# Mutating a nanobody against an ABM domain-containing protein

The target was an ABM domain-containing protein from *Saccharomonospora viridis*: MEIRAIAEMRIKPGVEIATVVECARQISSRAEEQDSATIAHNYYVDANRRLLVAHEHYEDSEAMIAHLNNMDPDVTQTLMSSVEVLSMRIFGKVSDELREMLTDFGSPSSSISSVGFTRR

The starting binder was a 116-residue nanobody, numbered here sequentially rather than by an antibody scheme: QVQLVESGGGLVRTGGSLRLSCAASGSNLRNLDFKWYRQAPGLQREWIATILRDGKAEYASSVEGRFTGSRENEETVYLYLNNLEPEDTAVYYCEVLRLFSPDSYWGQGTQVTVSS

In silico complex, binder last:
Amino acid sequence: MEIRAIAEMRIKPGVEIATVVECARQISSRAEEQDSATIAHNYYVDANRRLLVAHEHYEDSEAMIAHLNNMDPDVTQTLMSSVEVLSMRIFGKVSDELREMLTDFGSPSSSISSVGFTRR
Amino acid sequence: QVQLVESGGGLVRTGGSLRLSCAASGSNLRNLDFKWYRQAPGLQREWIATILRDGKAEYASSVEGRFTGSRENEETVYLYLNNLEPEDTAVYYCEVLRLFSPDSYWGQGTQVTVSS
């Protein structure tokens, strides 16, 4: 089952928005180059609200685990020091291994039930 | 919360080899990335290697091909220093980062001295 994740972050006062956007760009570029089972990894910025939102889409739990294992620790540390995480939600069937890994980072809420369709 | 101990330094002749280790202790020792640095007297600290949580390693160009990093387990990594030169004389430091944390932890360093 595919996994989708949405993370909402507020950019701290005094931090340049461009710094955060560059971290996001580097994270997405590395995932695009190296994490072949990551379907999508997009960031959206609302500069007026100082809000950064990540939309992530993985083939399955193993794909998300692989992405997390391959993330650049320096870029990620810079991002995490620059933002406050407001929420993180995961949609889909989270494997026991992925759930355990996510507990080490905090316990995001998850949802499995769905109604709807995806075209293509 | 996390404490680091580097070891394995010492005096070695040019062309020699050493194995450095970095061992973490404390709580929440999962998902750690280990970074190796060195600092020669009078110089700035230089990044030399990163060993990711899955064991993949990345190297600075100055040491690539001579130094090899490996991960023994979640808490311990090694750095193998081969074909050492006097210019490799430095204090070698380990830094640990946990994914999605803004914090990092450092050891006190281990001395490597390469004689002619």

The site was mostly helical. In the starting complex, the binder's Asp33, Leu52 and Leu97 surrounded target Pro73, while its Leu99 and Phe100 covered a hydrophobic patch including target Leu68 and Phe105. CDR2 lay against target Asn69, and the CDR3 backbone hydrogen-bonded to target Gln77. Salt bridges joined binder Arg30, Lys35 and Glu58 to target Asp104, Asp74 and Arg30, respectively.

All structures and binding outcomes here were computed, not measured.

## 1. Lys35Gly

Under Lys35Gly, predicted binding was far worse. This CDR1 lysine had formed a salt bridge with target Asp74, and without it the binder could not be placed reliably. The lost charge pair was a plausible cause, though glycine may also have loosened the backbone. The starting design remained the baseline.

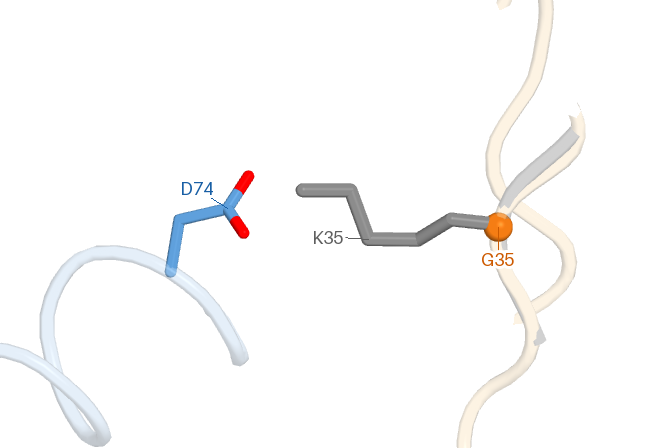
Lys35Gly laid onto the earlier pose near target Asp74, with the old side chain gray, the new residue orange and the target's residues blue. These views use one predicted model apiece and draw its polar contacts as dashes; some don't hold up in repeat predictions, and the text doesn't count them.

## 2. Arg30Ser

If I had to sum up the prediction for Arg30Ser in a word, it would be neutral. Serine gave up CDR1's salt bridge to target Asp104, while binder Asn31 gained a hydrogen bond to the backbone of target Met101. The bridge seemed dispensable, but the mutation was not kept.

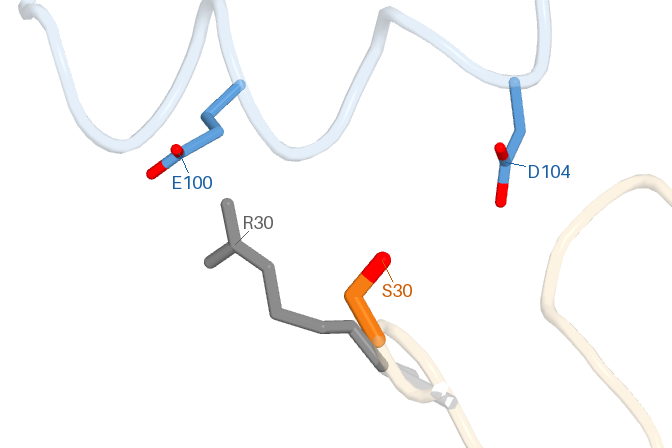
Arg30Ser beside target Glu100 and Asp104.

## 3. Asp33Glu

Per the model, Asp33Glu probably enhanced recognition of the target. Both CDR1 side chains rested on target Pro73, so that contact alone explained little. The extra methylene may have let the loop settle differently: binder Asn31 traded target Phe105 for packing and a hydrogen bond at Met101. This mutant became the baseline.

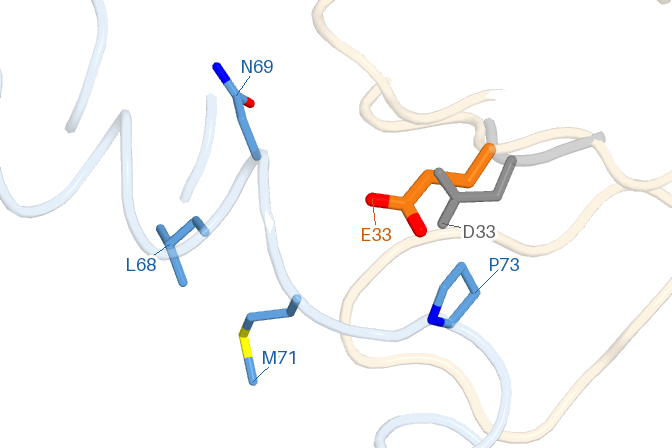
Asp33Glu with target Leu68, Asn69, Met71 and Pro73.

## 4. Phe100Val

With Phe100Val applied, contact with the target was expected to weaken sharply. The CDR3 ring had lain against target Leu68, Leu102 and Phe105, and the mutant gave no trustworthy complex. Valine, though hydrophobic, was presumably too short to fill that patch.

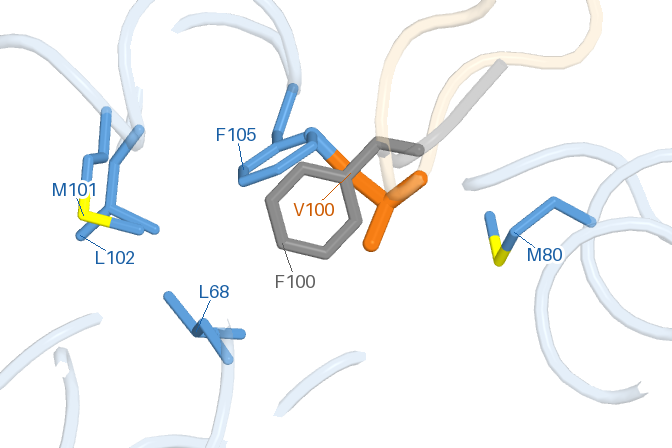
Phe100Val among target Leu68, Met80, Met101, Leu102 and Phe105.

## 5. Ser101Ala

The predicted effect of Ser101Ala was weaker binding. Serine and alanine alike only grazed target Gln77 and Met80, so the contacts did not explain the drop. The hydroxyl may have helped shape CDR3.

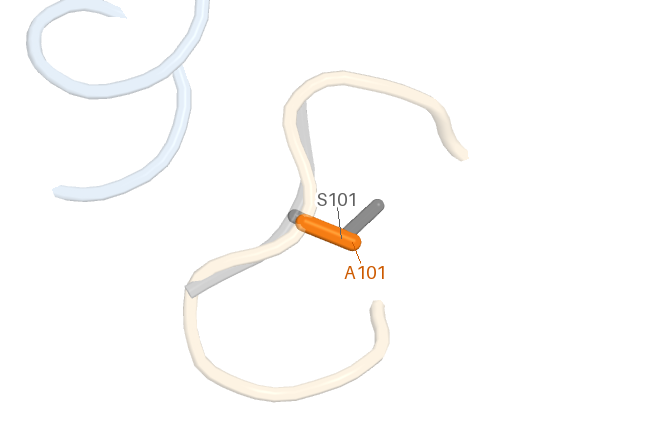
Ser101Ala, with no target residue near enough to draw.

## 6. Pro102Tyr

Against the target, Pro102Tyr made for a far worse predicted binder. Proline had nestled against target Met80 and Ser81, with its backbone hydrogen-bonded to Gln77. No convincing arrangement emerged with tyrosine, which probably both crowded the helix and removed a restraint on CDR3.

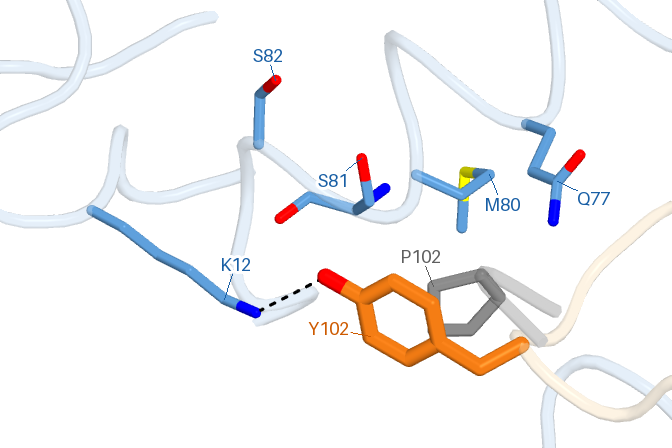
Pro102Tyr near target Gln77, Met80 and Ser81.

## 7. Thr50Phe/Leu97Ser

Under Thr50Phe/Leu97Ser, modelled binding was worse. In CDR2, phenylalanine kept threonine's contact with target Pro73 and reached Asp72. In CDR3, serine lost leucine's packing on target Pro73 and scarcely met Gln77. Either a greasy ring beside a carboxylate or the lost packing could have been responsible.

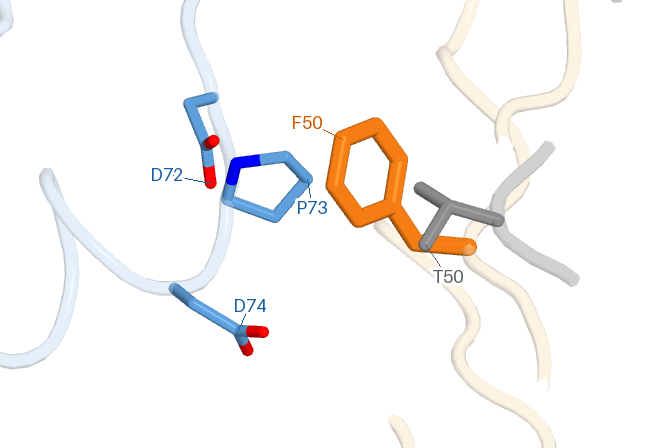
Thr50Phe beside target Asp72, Pro73 and Asp74.

## 8. Arg30Asn/Ser104Gln

Summed up briefly, the forecast for Arg30Asn/Ser104Gln was far worse. Binder Arg30 had paired with target Asp104, and binder Ser104, in CDR3, had hydrogen-bonded to target Gln77. The mutant had no reliable binding mode. The earlier tolerance of Arg30Ser cast some suspicion on Ser104Gln, but neither mutation was tested alone.

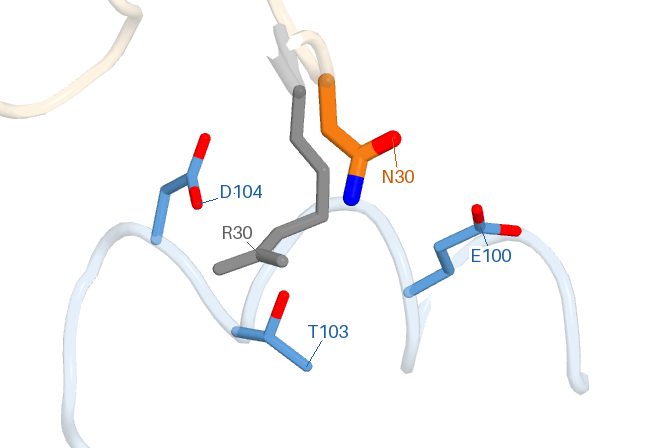
Arg30Asn with target Glu100, Thr103 and Asp104.

## 9. Asp54Asn

According to the model, Asp54Asn probably improved recognition. This CDR2 residue stayed against target Asn69 and gained a hydrogen bond to Asn70, although binder Ser104 lost its bond to target Gln77. A neutral amide can donate as well as accept hydrogen bonds, which likely suited these asparagines. The mutation joined Asp33Glu in the baseline.

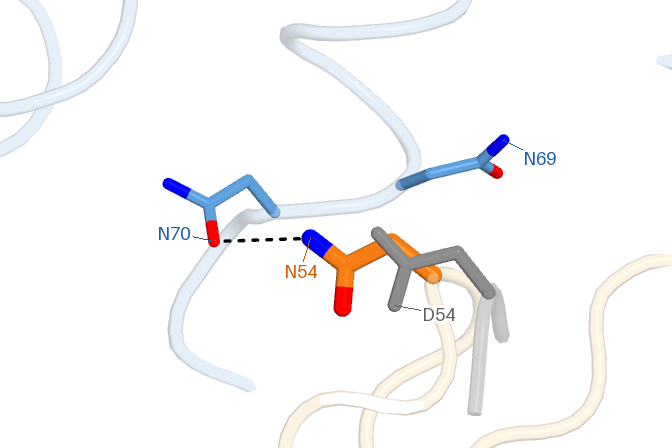
Asp54Asn beside target Asn69 and Asn70.

## 10. Ser101Asn

When Ser101Asn was applied, binding was predicted to weaken. Asparagine still brushed target Gln77 but no longer Met80, and binder Arg98 came away from target Asp104. These small shifts offered no clear explanation, though a second loss here suggested that the loop preferred serine.

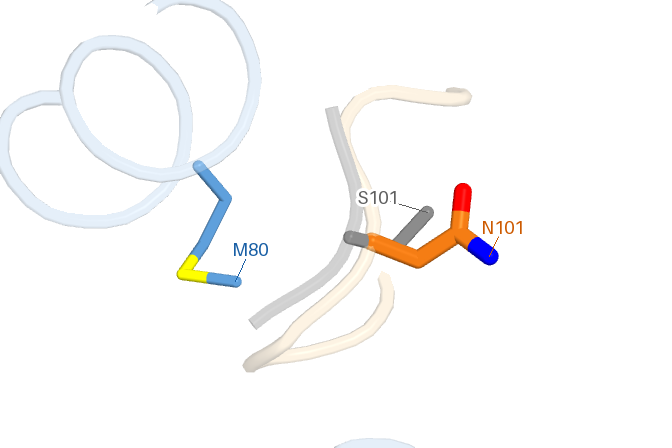
Ser101Asn near target Met80.

## 11. Phe100His/Pro102Asn

The computed effect of Phe100His/Pro102Asn was much weaker binding. Phenylalanine had covered target Leu68 and Phe105, and proline target Met80 and Ser81. With both turned polar, the binder's position became uncertain. The result fit the earlier losses at each position without showing which mattered more.

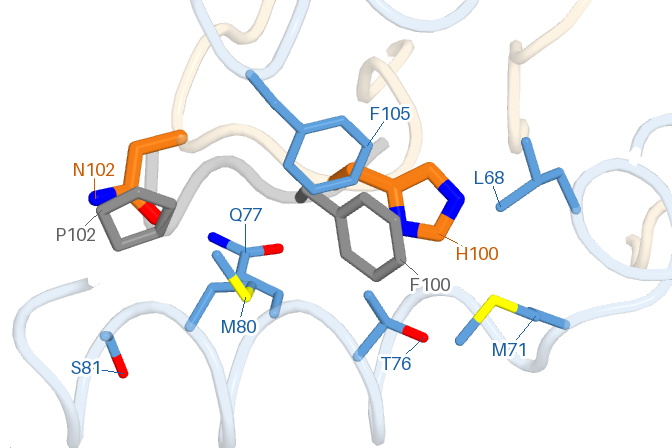
Phe100His/Pro102Asn facing target Leu68, Gln77, Met80, Ser81 and Phe105.

## 12. Leu99Ala

Leu99Ala made for a much poorer binder in the prediction. This CDR3 leucine had pressed against target Leu68, whereas alanine only skimmed target Asp104. Binder Asn28 also lost a hydrogen bond to that aspartate, and binder Lys56 approached the like-charged target Arg30. An underfilled hydrophobic patch was the simplest reading.

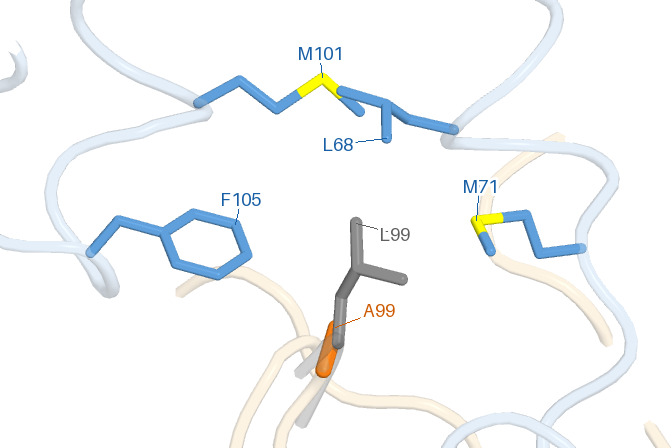
Leu99Ala with target Leu68, Met71, Met101 and Phe105.

## 13. Arg98Lys

Under Arg98Lys, predicted binding was essentially unaffected. In CDR3, arginine's packing on target Asp104 became a lysine salt bridge, and binder Ser104 regained its bond to target Gln77. Such polar contacts may barely repay the cost of displacing water. The baseline kept arginine.

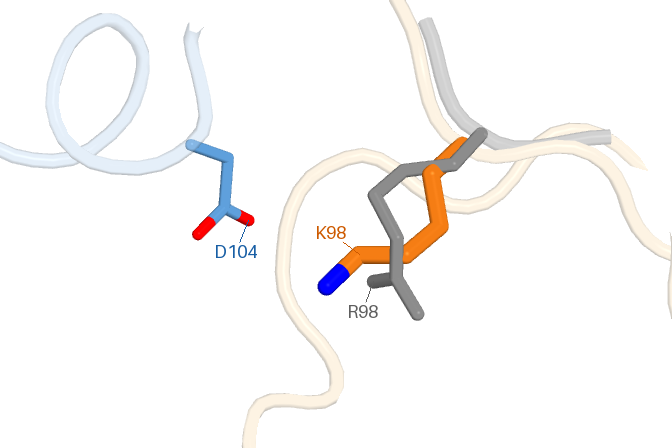
Arg98Lys beside target Asp104.

## 14. Leu97Glu/Ser101Arg

In short, the computed verdict on Leu97Glu/Ser101Arg was far worse. Leucine had sat against target Pro73 and Gln77, while serine had hardly reached the target. No dependable complex was found. Burying a carboxylate near the target's acidic Asp72 and Asp74 could have been costly, but the bulky arginine may have contributed too.

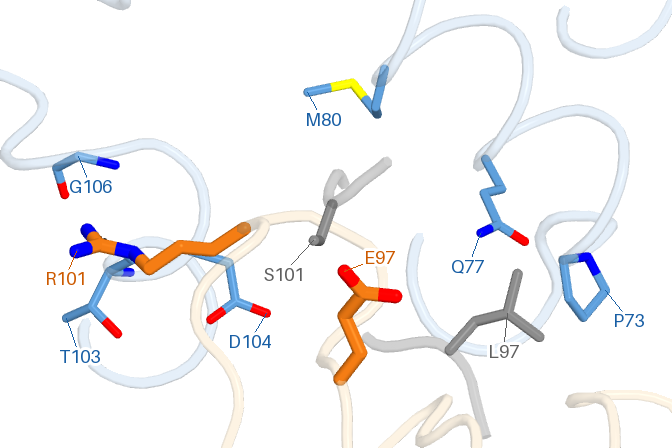
Leu97Glu/Ser101Arg with target Pro73, Gln77, Met80 and Asp104.

## 15. Asn54Gln/Ser101Arg

Per the model, Asn54Gln/Ser101Arg probably impaired recognition. The longer glutamine stayed on target Asn69 but lost the hydrogen bond to Asn70. Arginine made only glancing contacts, and neighbouring binder Pro102 slipped off target Met80. Either mutation could have accounted for the decline.

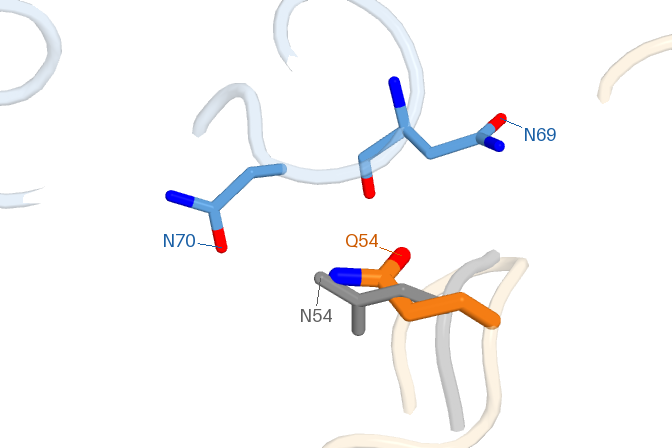
Asn54Gln beside target Asn69 and Asn70.

## 16. Thr50Lys/Leu97His

With Thr50Lys/Leu97His applied, contact with the target was expected to strengthen. Lysine kept threonine's packing on target Pro73 and added salt bridges to the flanking Asp72 and Asp74. Histidine preserved leucine's contacts with target Pro73 and Gln77 and hydrogen-bonded to the proline's backbone. Binder Lys35 also gained a bond to target Gln77.

Both new side chains apparently added polar complementarity without sacrificing packing, though their contributions could not be separated. The pair entered the baseline.

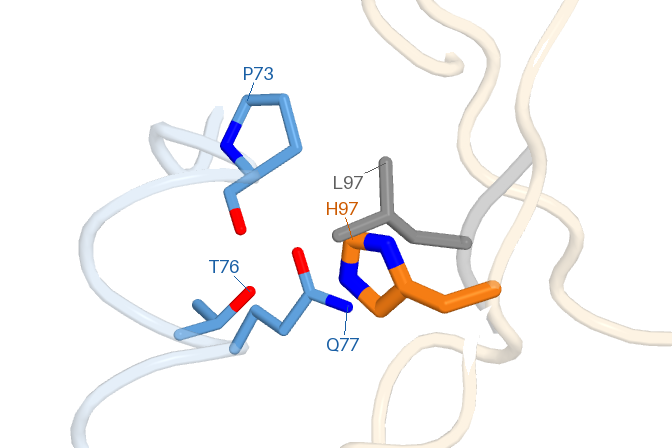
Leu97His with target Pro73, Thr76 and Gln77.

## 17. Arg53Lys

The modelled effect of Arg53Lys was far weaker binding. This CDR2 arginine had held target Asn69 through packing and both backbone and side-chain hydrogen bonds. Lysine kept the charge yet yielded no credible pose, suggesting that the guanidinium's shape and hydrogen bonding mattered.

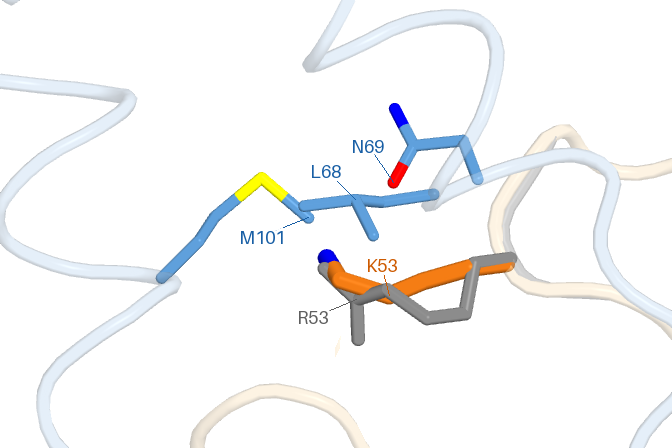
Arg53Lys near target Leu68, Asn69 and Met101.

## 18. Asp103Thr

Against the target, Asp103Thr made for a binder predicted to be about unchanged. Either CDR3 residue lay just within reach of target Gln77, so there was probably little to gain or lose. The baseline kept aspartate.

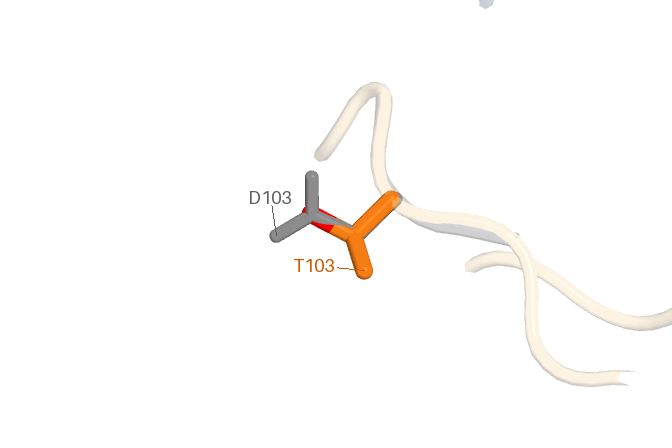
Asp103Thr, with no target residue close enough to show.

## 19. Arg53Gln

Under Arg53Gln, computed binding was far worse. Glutamine retained the packing and backbone hydrogen bond with target Asn69 but lost the side-chain bond. A restored bond from binder Asn31 to target Asp104 evidently did not compensate. Neither charge nor polarity alone seemed able to replace arginine.

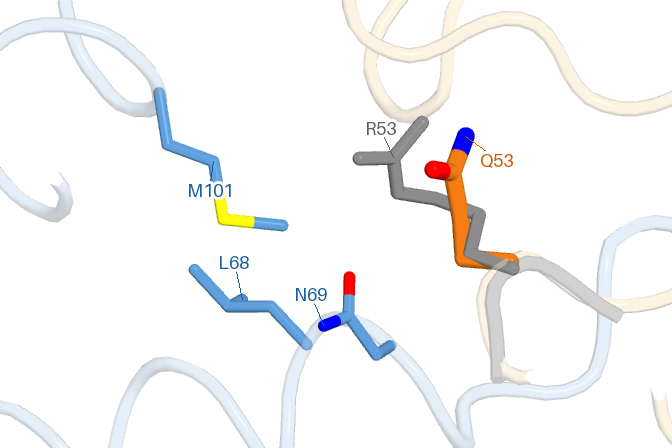
Arg53Gln near target Leu68, Asn69 and Met101.

## The best design and what the target wanted

The best design came from mutant 16, carried Asp33Glu/Thr50Lys/Asp54Asn/Leu97His, and was predicted to bind far better than the start, with a confidently modelled interface: QVQLVESGGGLVRTGGSLRLSCAASGSNLRNLEFKWYRQAPGLQREWIAKILRNGKAEYASSVEGRFTGSRENEETVYLYLNNLEPEDTAVYYCEVHRLFSPDSYWGQGTQVTVSS

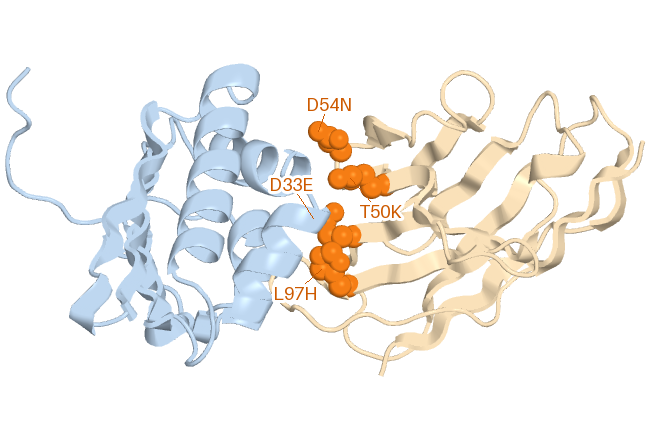
The whole final complex, with the target pale blue, the binder pale orange and side chains that differ from the start as orange spheres.

The predictions favored a binder that surrounded target Pro73 and met its flanking aspartates with positive charge. On the binder, that meant lysine at 35, glutamate over aspartate at 33, and Lys50 together with His97. Along target Asn69 and Asn70, they favored hydrogen-bonding side chains of particular shape: arginine at binder position 53 and asparagine at 54. In CDR3, they favored bulky, hydrophobic Leu99 and Phe100 over the target's Leu68 patch, followed by binder Ser101 and Pro102, which perhaps set the loop's shape.

They disfavored shrinking those hydrophobic residues, stripping the side chain from binder Lys35, or replacing its Arg53, Ser101 or Pro102. Binder positions 30, 98 and 103 each tolerated the single mutation tried, and gaining or losing a salt bridge to target Asp104 in those mutants made little predicted difference.